Reworking a minibinder against bacteriohemerythrin

The target is bacteriohemerythrin from Thiospirochaeta perfilievii.

Target sequence: MSKELIVEWTSIYKTGIDFIDVQHKRLFDEITKLKKLEQNSRETNREVYRILNFLEEYIIIHFSEEEAYMDKIGYDDIISHKSIHSNFIKEFDTLKNRLDSDGNYNPVQLFFFLIKWLQQHIAIEDQKYVNYQSIGK

Starting binder sequence: SSERRREELRRISDEIDSLEDQLFDFLRRKAESGDDDDEEIRRRTDFLMDQALEAFPIFIEILAAQ

All structures and outcomes here are computed predictions, not measurements from an assay.

The starting design is our template, the best design so far, on which each variant is built. Its I16 grazes target F112, I115, K116 and Q119, and its E54 grazes target M1 and L5. Is I16->H with E54->S a gain-of-binding variant? No, it is predicted to lose binding, and the template stays. The variant cannot be placed reliably on the target, so there are no contacts to explain the loss.

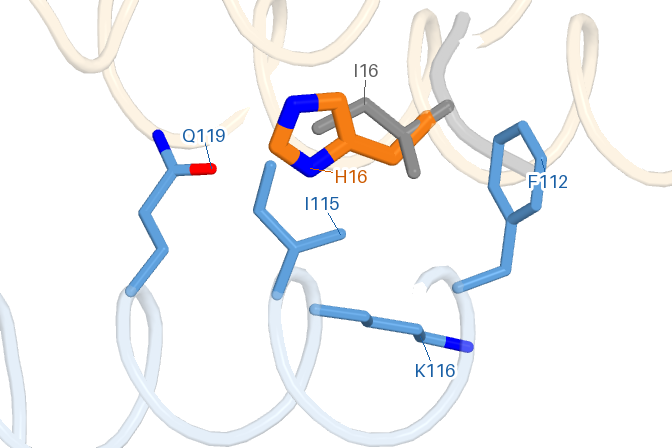
I16->H beside target F112, I115, K116 and Q119, with the old side chain gray, the new one orange and target residues blue. These views use one predicted model apiece and draw its polar contacts as dashes; only those that persist from model to model count as bonds in the text.

Binder E61 rests on target I12, and binder L63 on target A123. Does E61->V with L63->I give the target a stronger partner? No, a roughly equivalent one is expected, and neither replacement is kept. The binder shifts, bringing V61 against target L5 and I63 against target K3. Binder F59 trades target Q119 and A123 for F28, so gains and losses may cancel.

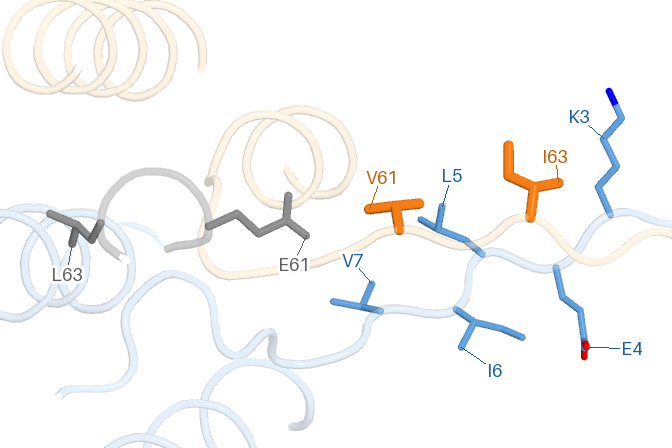
L63->I and E61->V near target K3 through V7, with the old binder laid onto the new pose.

Binder F24, in the first helix, lies against target V108 and Q109, while binder E61, in the second, meets target I12. Tighter or looser binding after F24->Q and E61->R? Tighter, by prediction, and this variant becomes the template. Binder Q24 only brushes target Q109, but R61 keeps target I12 and adds a salt bridge to target E8. Swapping a negative charge for a positive one near a glutamate plausibly helps, though neither replacement is tested alone.

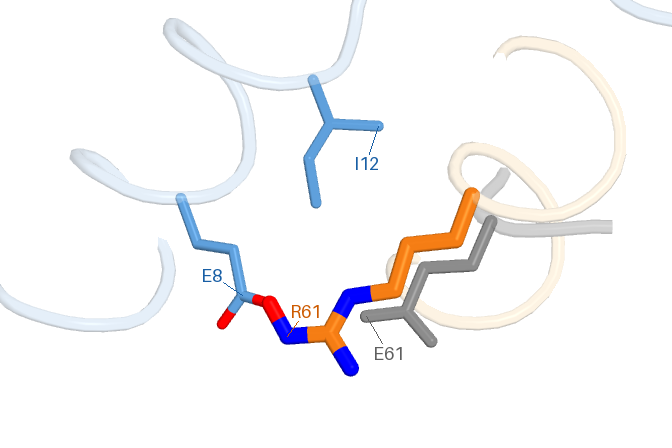
E61->R beside target E8 and I12.

Binder L19 skims target F112, and binder F56 nestles among target W9, F28, I115, L118 and Q119. What is the verdict on L19->N with F56->Y? Very unfavourable: modelled binding falls sharply, and both are dropped. Binder N19 has no stable contact, Y56 settles against target Y13, F28, L118 and I122, and the salt bridge to target E8 disappears. The largely hydrophobic pocket may accommodate a hydroxyl poorly, and asparagine may also weaken the first helix.

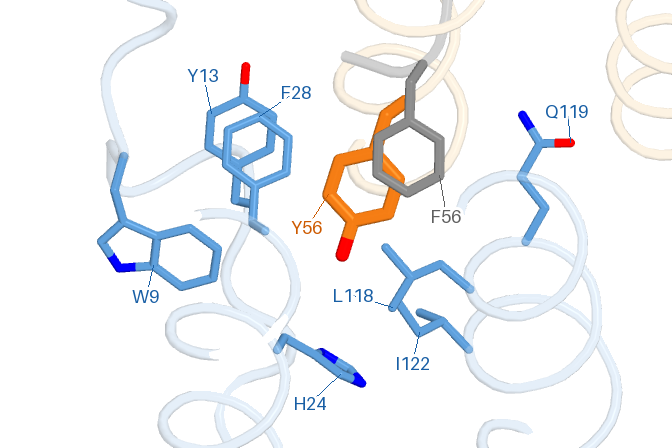
F56->Y among target W9, Y13, F28, L118 and I122.

Binder L53 touches target F28, K35 and F111, and binder F59 covers target Q119 and A123. Does L53->A with F59->Y tend to improve or spoil binding? It tends to spoil predicted binding, so the template stands. Binder A53 meets target I6 and K35 but neither aromatic ring, and Y59 retains only target Q119. Alanine is probably too short to fill the space leucine leaves, although the tyrosine may share the blame.

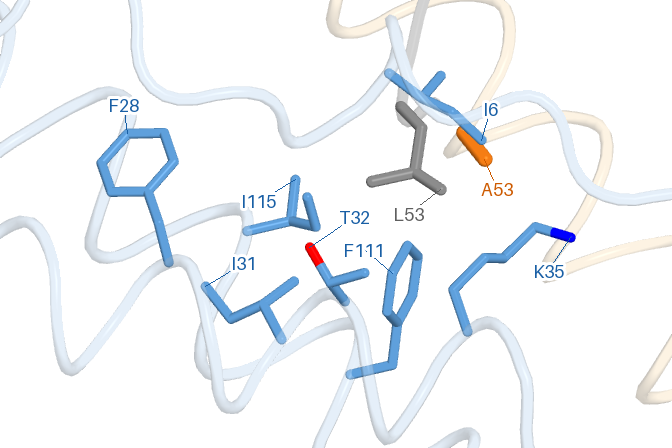
L53->A near target I6, F28, K35 and F111.

With binder L53 still against target F28, K35 and F111, and binder L63 against target A123, do L53->I and L63->M make a stronger partner? No, a comparable one in the prediction, and the template is unchanged. The binder moves, with I53 holding target K35 and F111 while M63 finds no lasting contact. Isoleucine may preserve enough hydrophobic bulk to stand in for leucine.

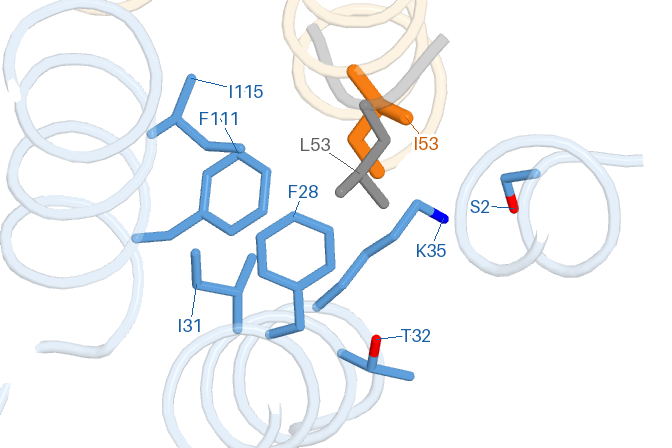
L53->I near target F28, K35, F111 and I115.

Binder E20 leans on target F112 and forms a salt bridge with target K116. Should E20->I count as a gain-of-binding variant? No, it suffers a large predicted loss and is discarded. No dependable bound arrangement emerges. Because this replacement comes alone, the effect belongs to position 20, and the likely cause is that isoleucine cannot pair with the target's lysine.

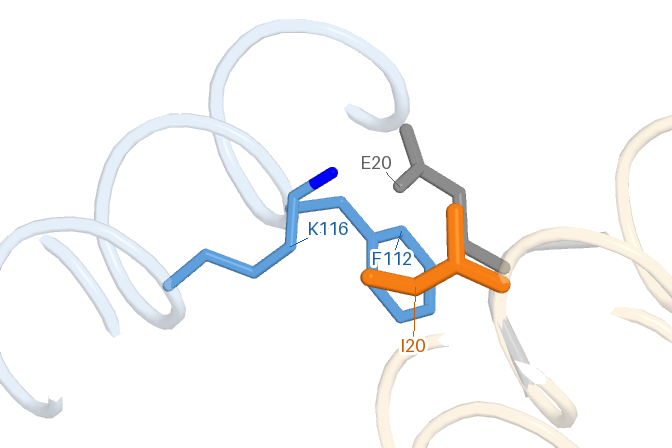
E20->I beside target F112 and K116, with the variant laid onto the earlier design's pose.

Binder S13 just reaches target Q119, and binder T45 lightly touches target Q39 and V108. Would S13->L with T45->I give the target a stronger partner? No, a weaker one is predicted, and neither is retained. Binder I45 now rests on target Q39, while L13 only grazes target K116, Q119 and Q120. These polar neighbours may suit small hydroxyl side chains better than greasy ones, but the contacts offer no clear explanation.

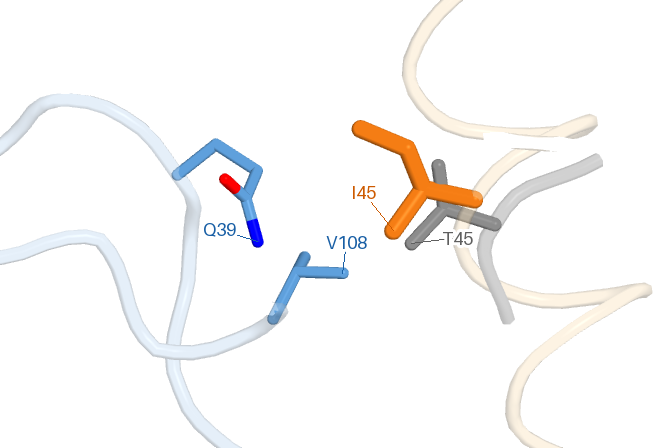
T45->I beside target Q39 and V108.

Binder L19 makes only glancing contact with target F112, and binder A64 sits on target I12. Is binding tighter or looser after L19->Y and A64->R? Tighter, as computed, and both join the template. Binder Y19 now presses against target F112, and R64 hydrogen-bonds to the target backbone at I12 and K14. Contact between aromatic rings could help, as could arginine's long reach to backbone carbonyls, but their shares cannot be separated.

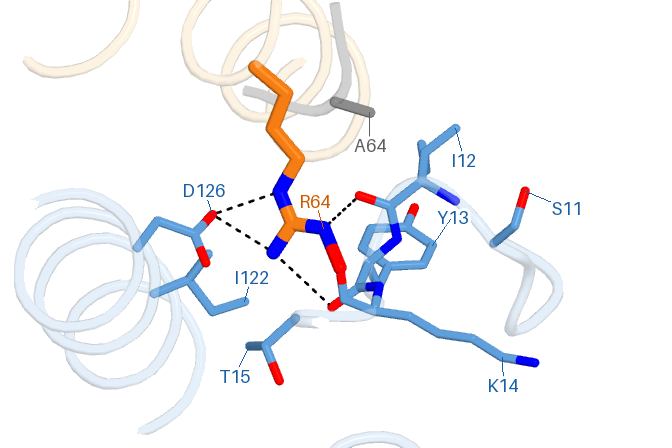
A64->R near target I12, Y13, K14 and D126.

Binder P57, within the second helix, touches target V7 and Y13. What verdict does P57->V earn? Favourable: predicted binding goes up, and the valine is carried forward. It lies against target L5, E8 and W9, while binder L53 gains target I115. Valine restores the backbone amide hydrogen that proline lacks, so this lone replacement may steady the helix as well as improve the fit against the target's N-terminal stretch.

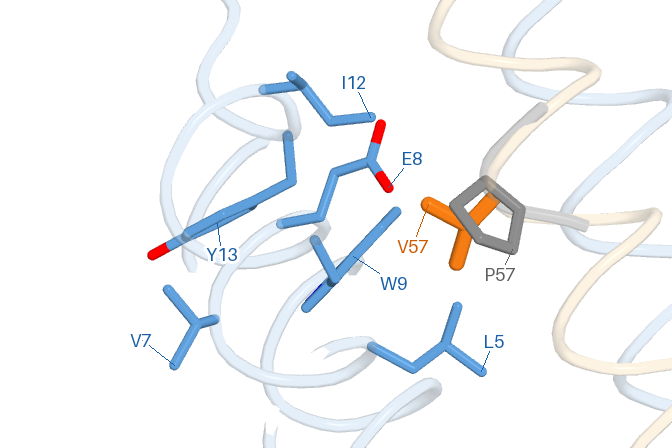
P57->V among target L5, V7, E8, W9 and Y13.

Binder L53 now contacts target F28, K35, F111 and I115, and binder F59 still spans target Q119 and A123. Do L53->A and F59->L improve or spoil binding? They are expected to spoil it badly, and are set aside. Binder A53 touches only target I6, and L59 only target Q119. Both variants with alanine at 53 fare poorly, suggesting a need for bulk, but both also alter position 59.

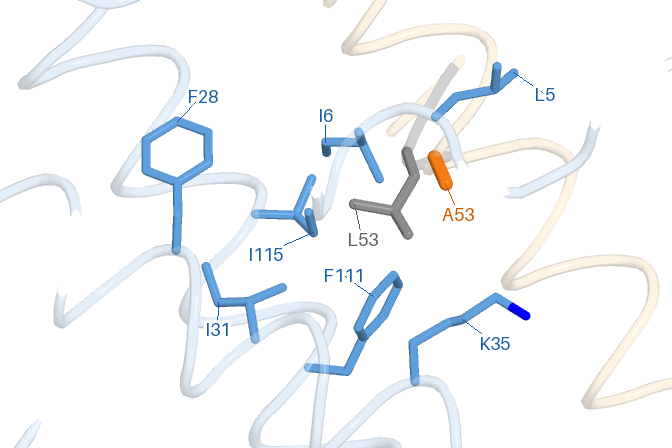
L53->A near target I6, F28, K35, F111 and I115.

Binder F56 fills the pocket of target W9, F28, I115, L118 and Q119. Binder R64 hydrogen-bonds to the target backbone at I12 and Y13 and forms a salt bridge with target D126. Is F56->W with R64->Y a gain-of-binding variant? No, computed binding drops steeply, and the template holds. Binder W56 keeps the same neighbours, while Y64 touches target I12, Y13, A123 and Q127 and hydrogen-bonds to the A123 backbone. Losing the charge pair may be costly, or tryptophan may crowd the pocket.

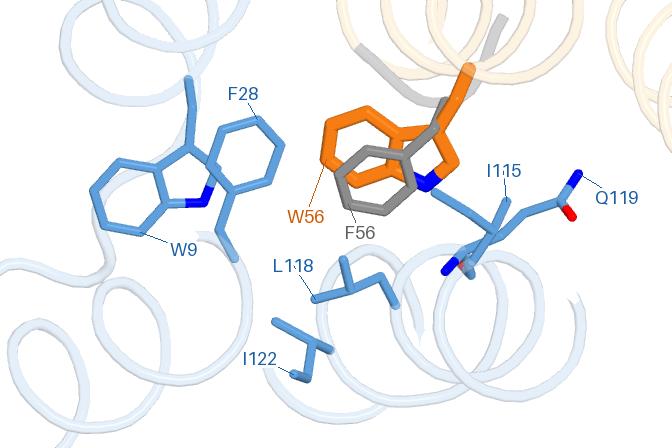
F56->W among target W9, F28, I115, L118 and Q119.

Binder E20 touches target F112 and pairs with target K116, and binder V57 meets target L5, E8 and W9. Does E20->K with V57->F yield a stronger partner? No, a weaker one by prediction, so neither stays. Binder K20 keeps target F112 but loses the salt bridge, and F57 reaches target L5, I12 and F28. Placing lysine near the target's own lysine is probably unfavourable, though the bulkier ring at 57 may also matter.

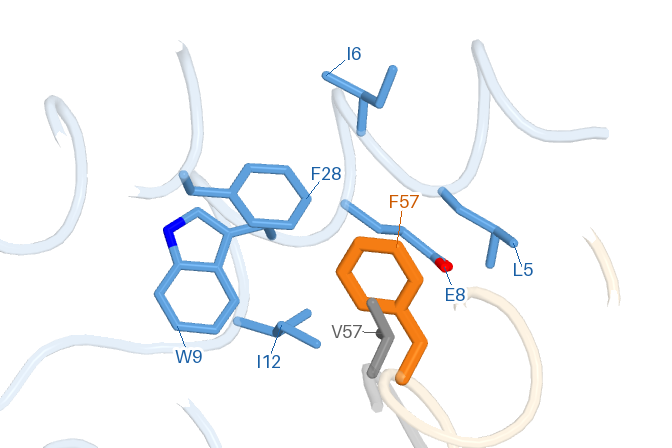
V57->F near target L5, E8, W9, I12 and F28.

Binder E54 lies on target L5, and binder F59 on target Q119 and A123. Tighter or looser after E54->I and F59->V? Much looser, in the prediction, and the template remains. Binder I54 still meets target L5, but V59 loses target A123, and neighbouring I60 loses target I122. Valine may be too short to replace the ring, and two beta-branched side chains may also destabilise the helix.

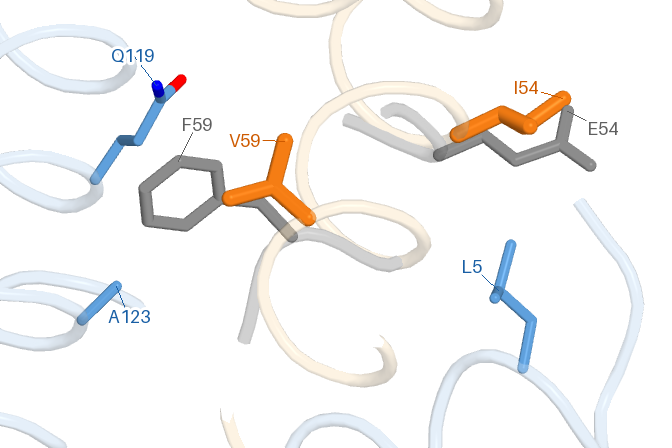
F59->V and E54->I with target L5, Q119 and A123.

Binder I16 sits against target F112 and K116, and binder A52 also touches target F112. What is the verdict on I16->T with A52->G? Unfavourable: modelled binding goes down, and both are left behind. Binder T16 keeps the same partners, while G52 hardly reaches target F112 and I115. Both replacements remove nonpolar surface near the target's ring and are poorer helix formers, either of which could explain the decline.

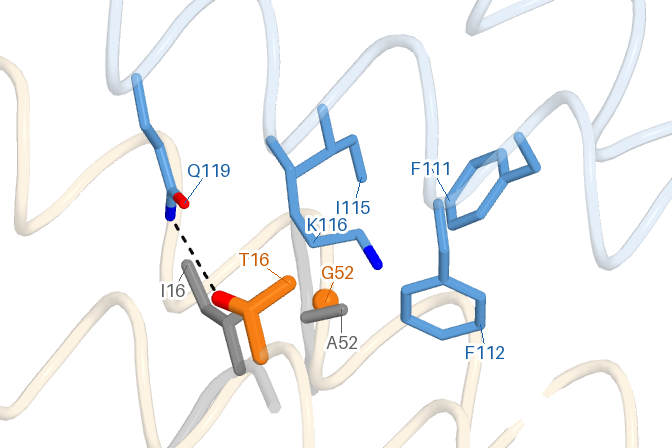
I16->T and A52->G near target F112, I115 and K116.

Binder E20 contacts target F112 and K116, and binder E54 contacts target L5. Does E20->F with E54->L tend to improve or spoil binding? It is predicted to spoil it severely, and is not adopted. The binder's placement becomes uncertain, as it does with isoleucine at 20. That again suggests the salt bridge to target K116 matters, although position 54 changes too.

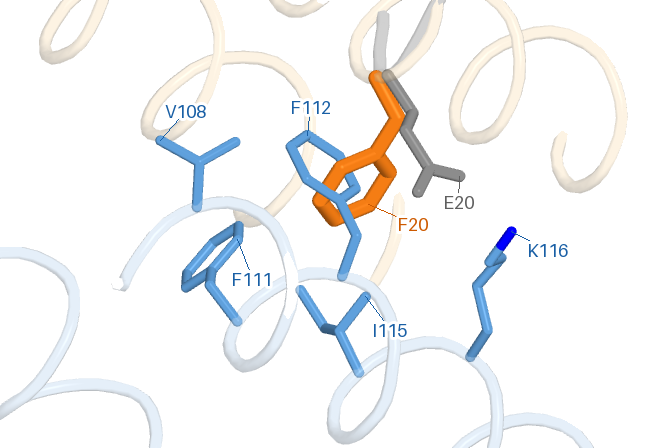
E20->F near target F112 and K116, with the variant laid onto the earlier design's pose.

The best design overall carries L19->Y, F24->Q, P57->V, E61->R and A64->R. It is predicted to bind far better than the starting design, with a confidently modelled interface.

Final binder sequence: SSERRREELRRISDEIDSYEDQLQDFLRRKAESGDDDDEEIRRRTDFLMDQALEAFVIFIRILRAQ

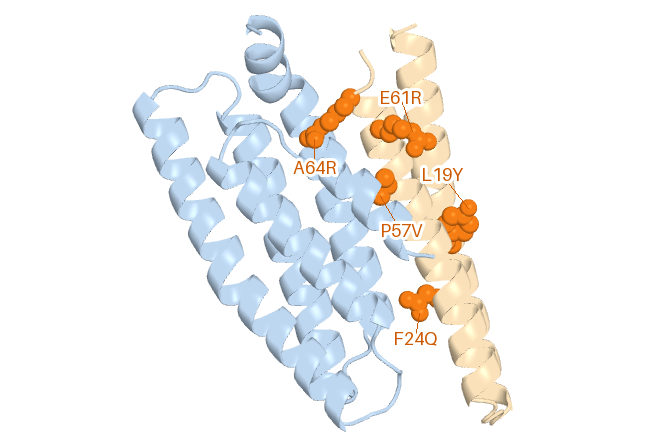
The final complex, with the target pale blue, the binder pale orange and side chains that differ from the start as orange spheres.

For this target, the predictions favour a hydrophobic face on the binder's second helix. That means leucine or a similarly sized side chain at 53 against target F111, phenylalanine at 56 in the pocket around target F28 and L118, valine at 57 against target L5 and W9, and phenylalanine at 59 across target Q119 and A123. Binder I16, Y19 and A52 together cover target F112.

They also favour complementary charges around that face: acidic residues at binder 17 and 20 for target K116 and at 50 for target K35, and arginines at 61 and 64 for target E8 and D126. Only the preferences at 20 and 57 rest on single replacements, and the rest are inferred from pairs or from contacts. The predictions argue against hydrophobic or positive residues at 20, proline at 57, smaller side chains at 52, 53 or 59, and larger or more polar rings at 56.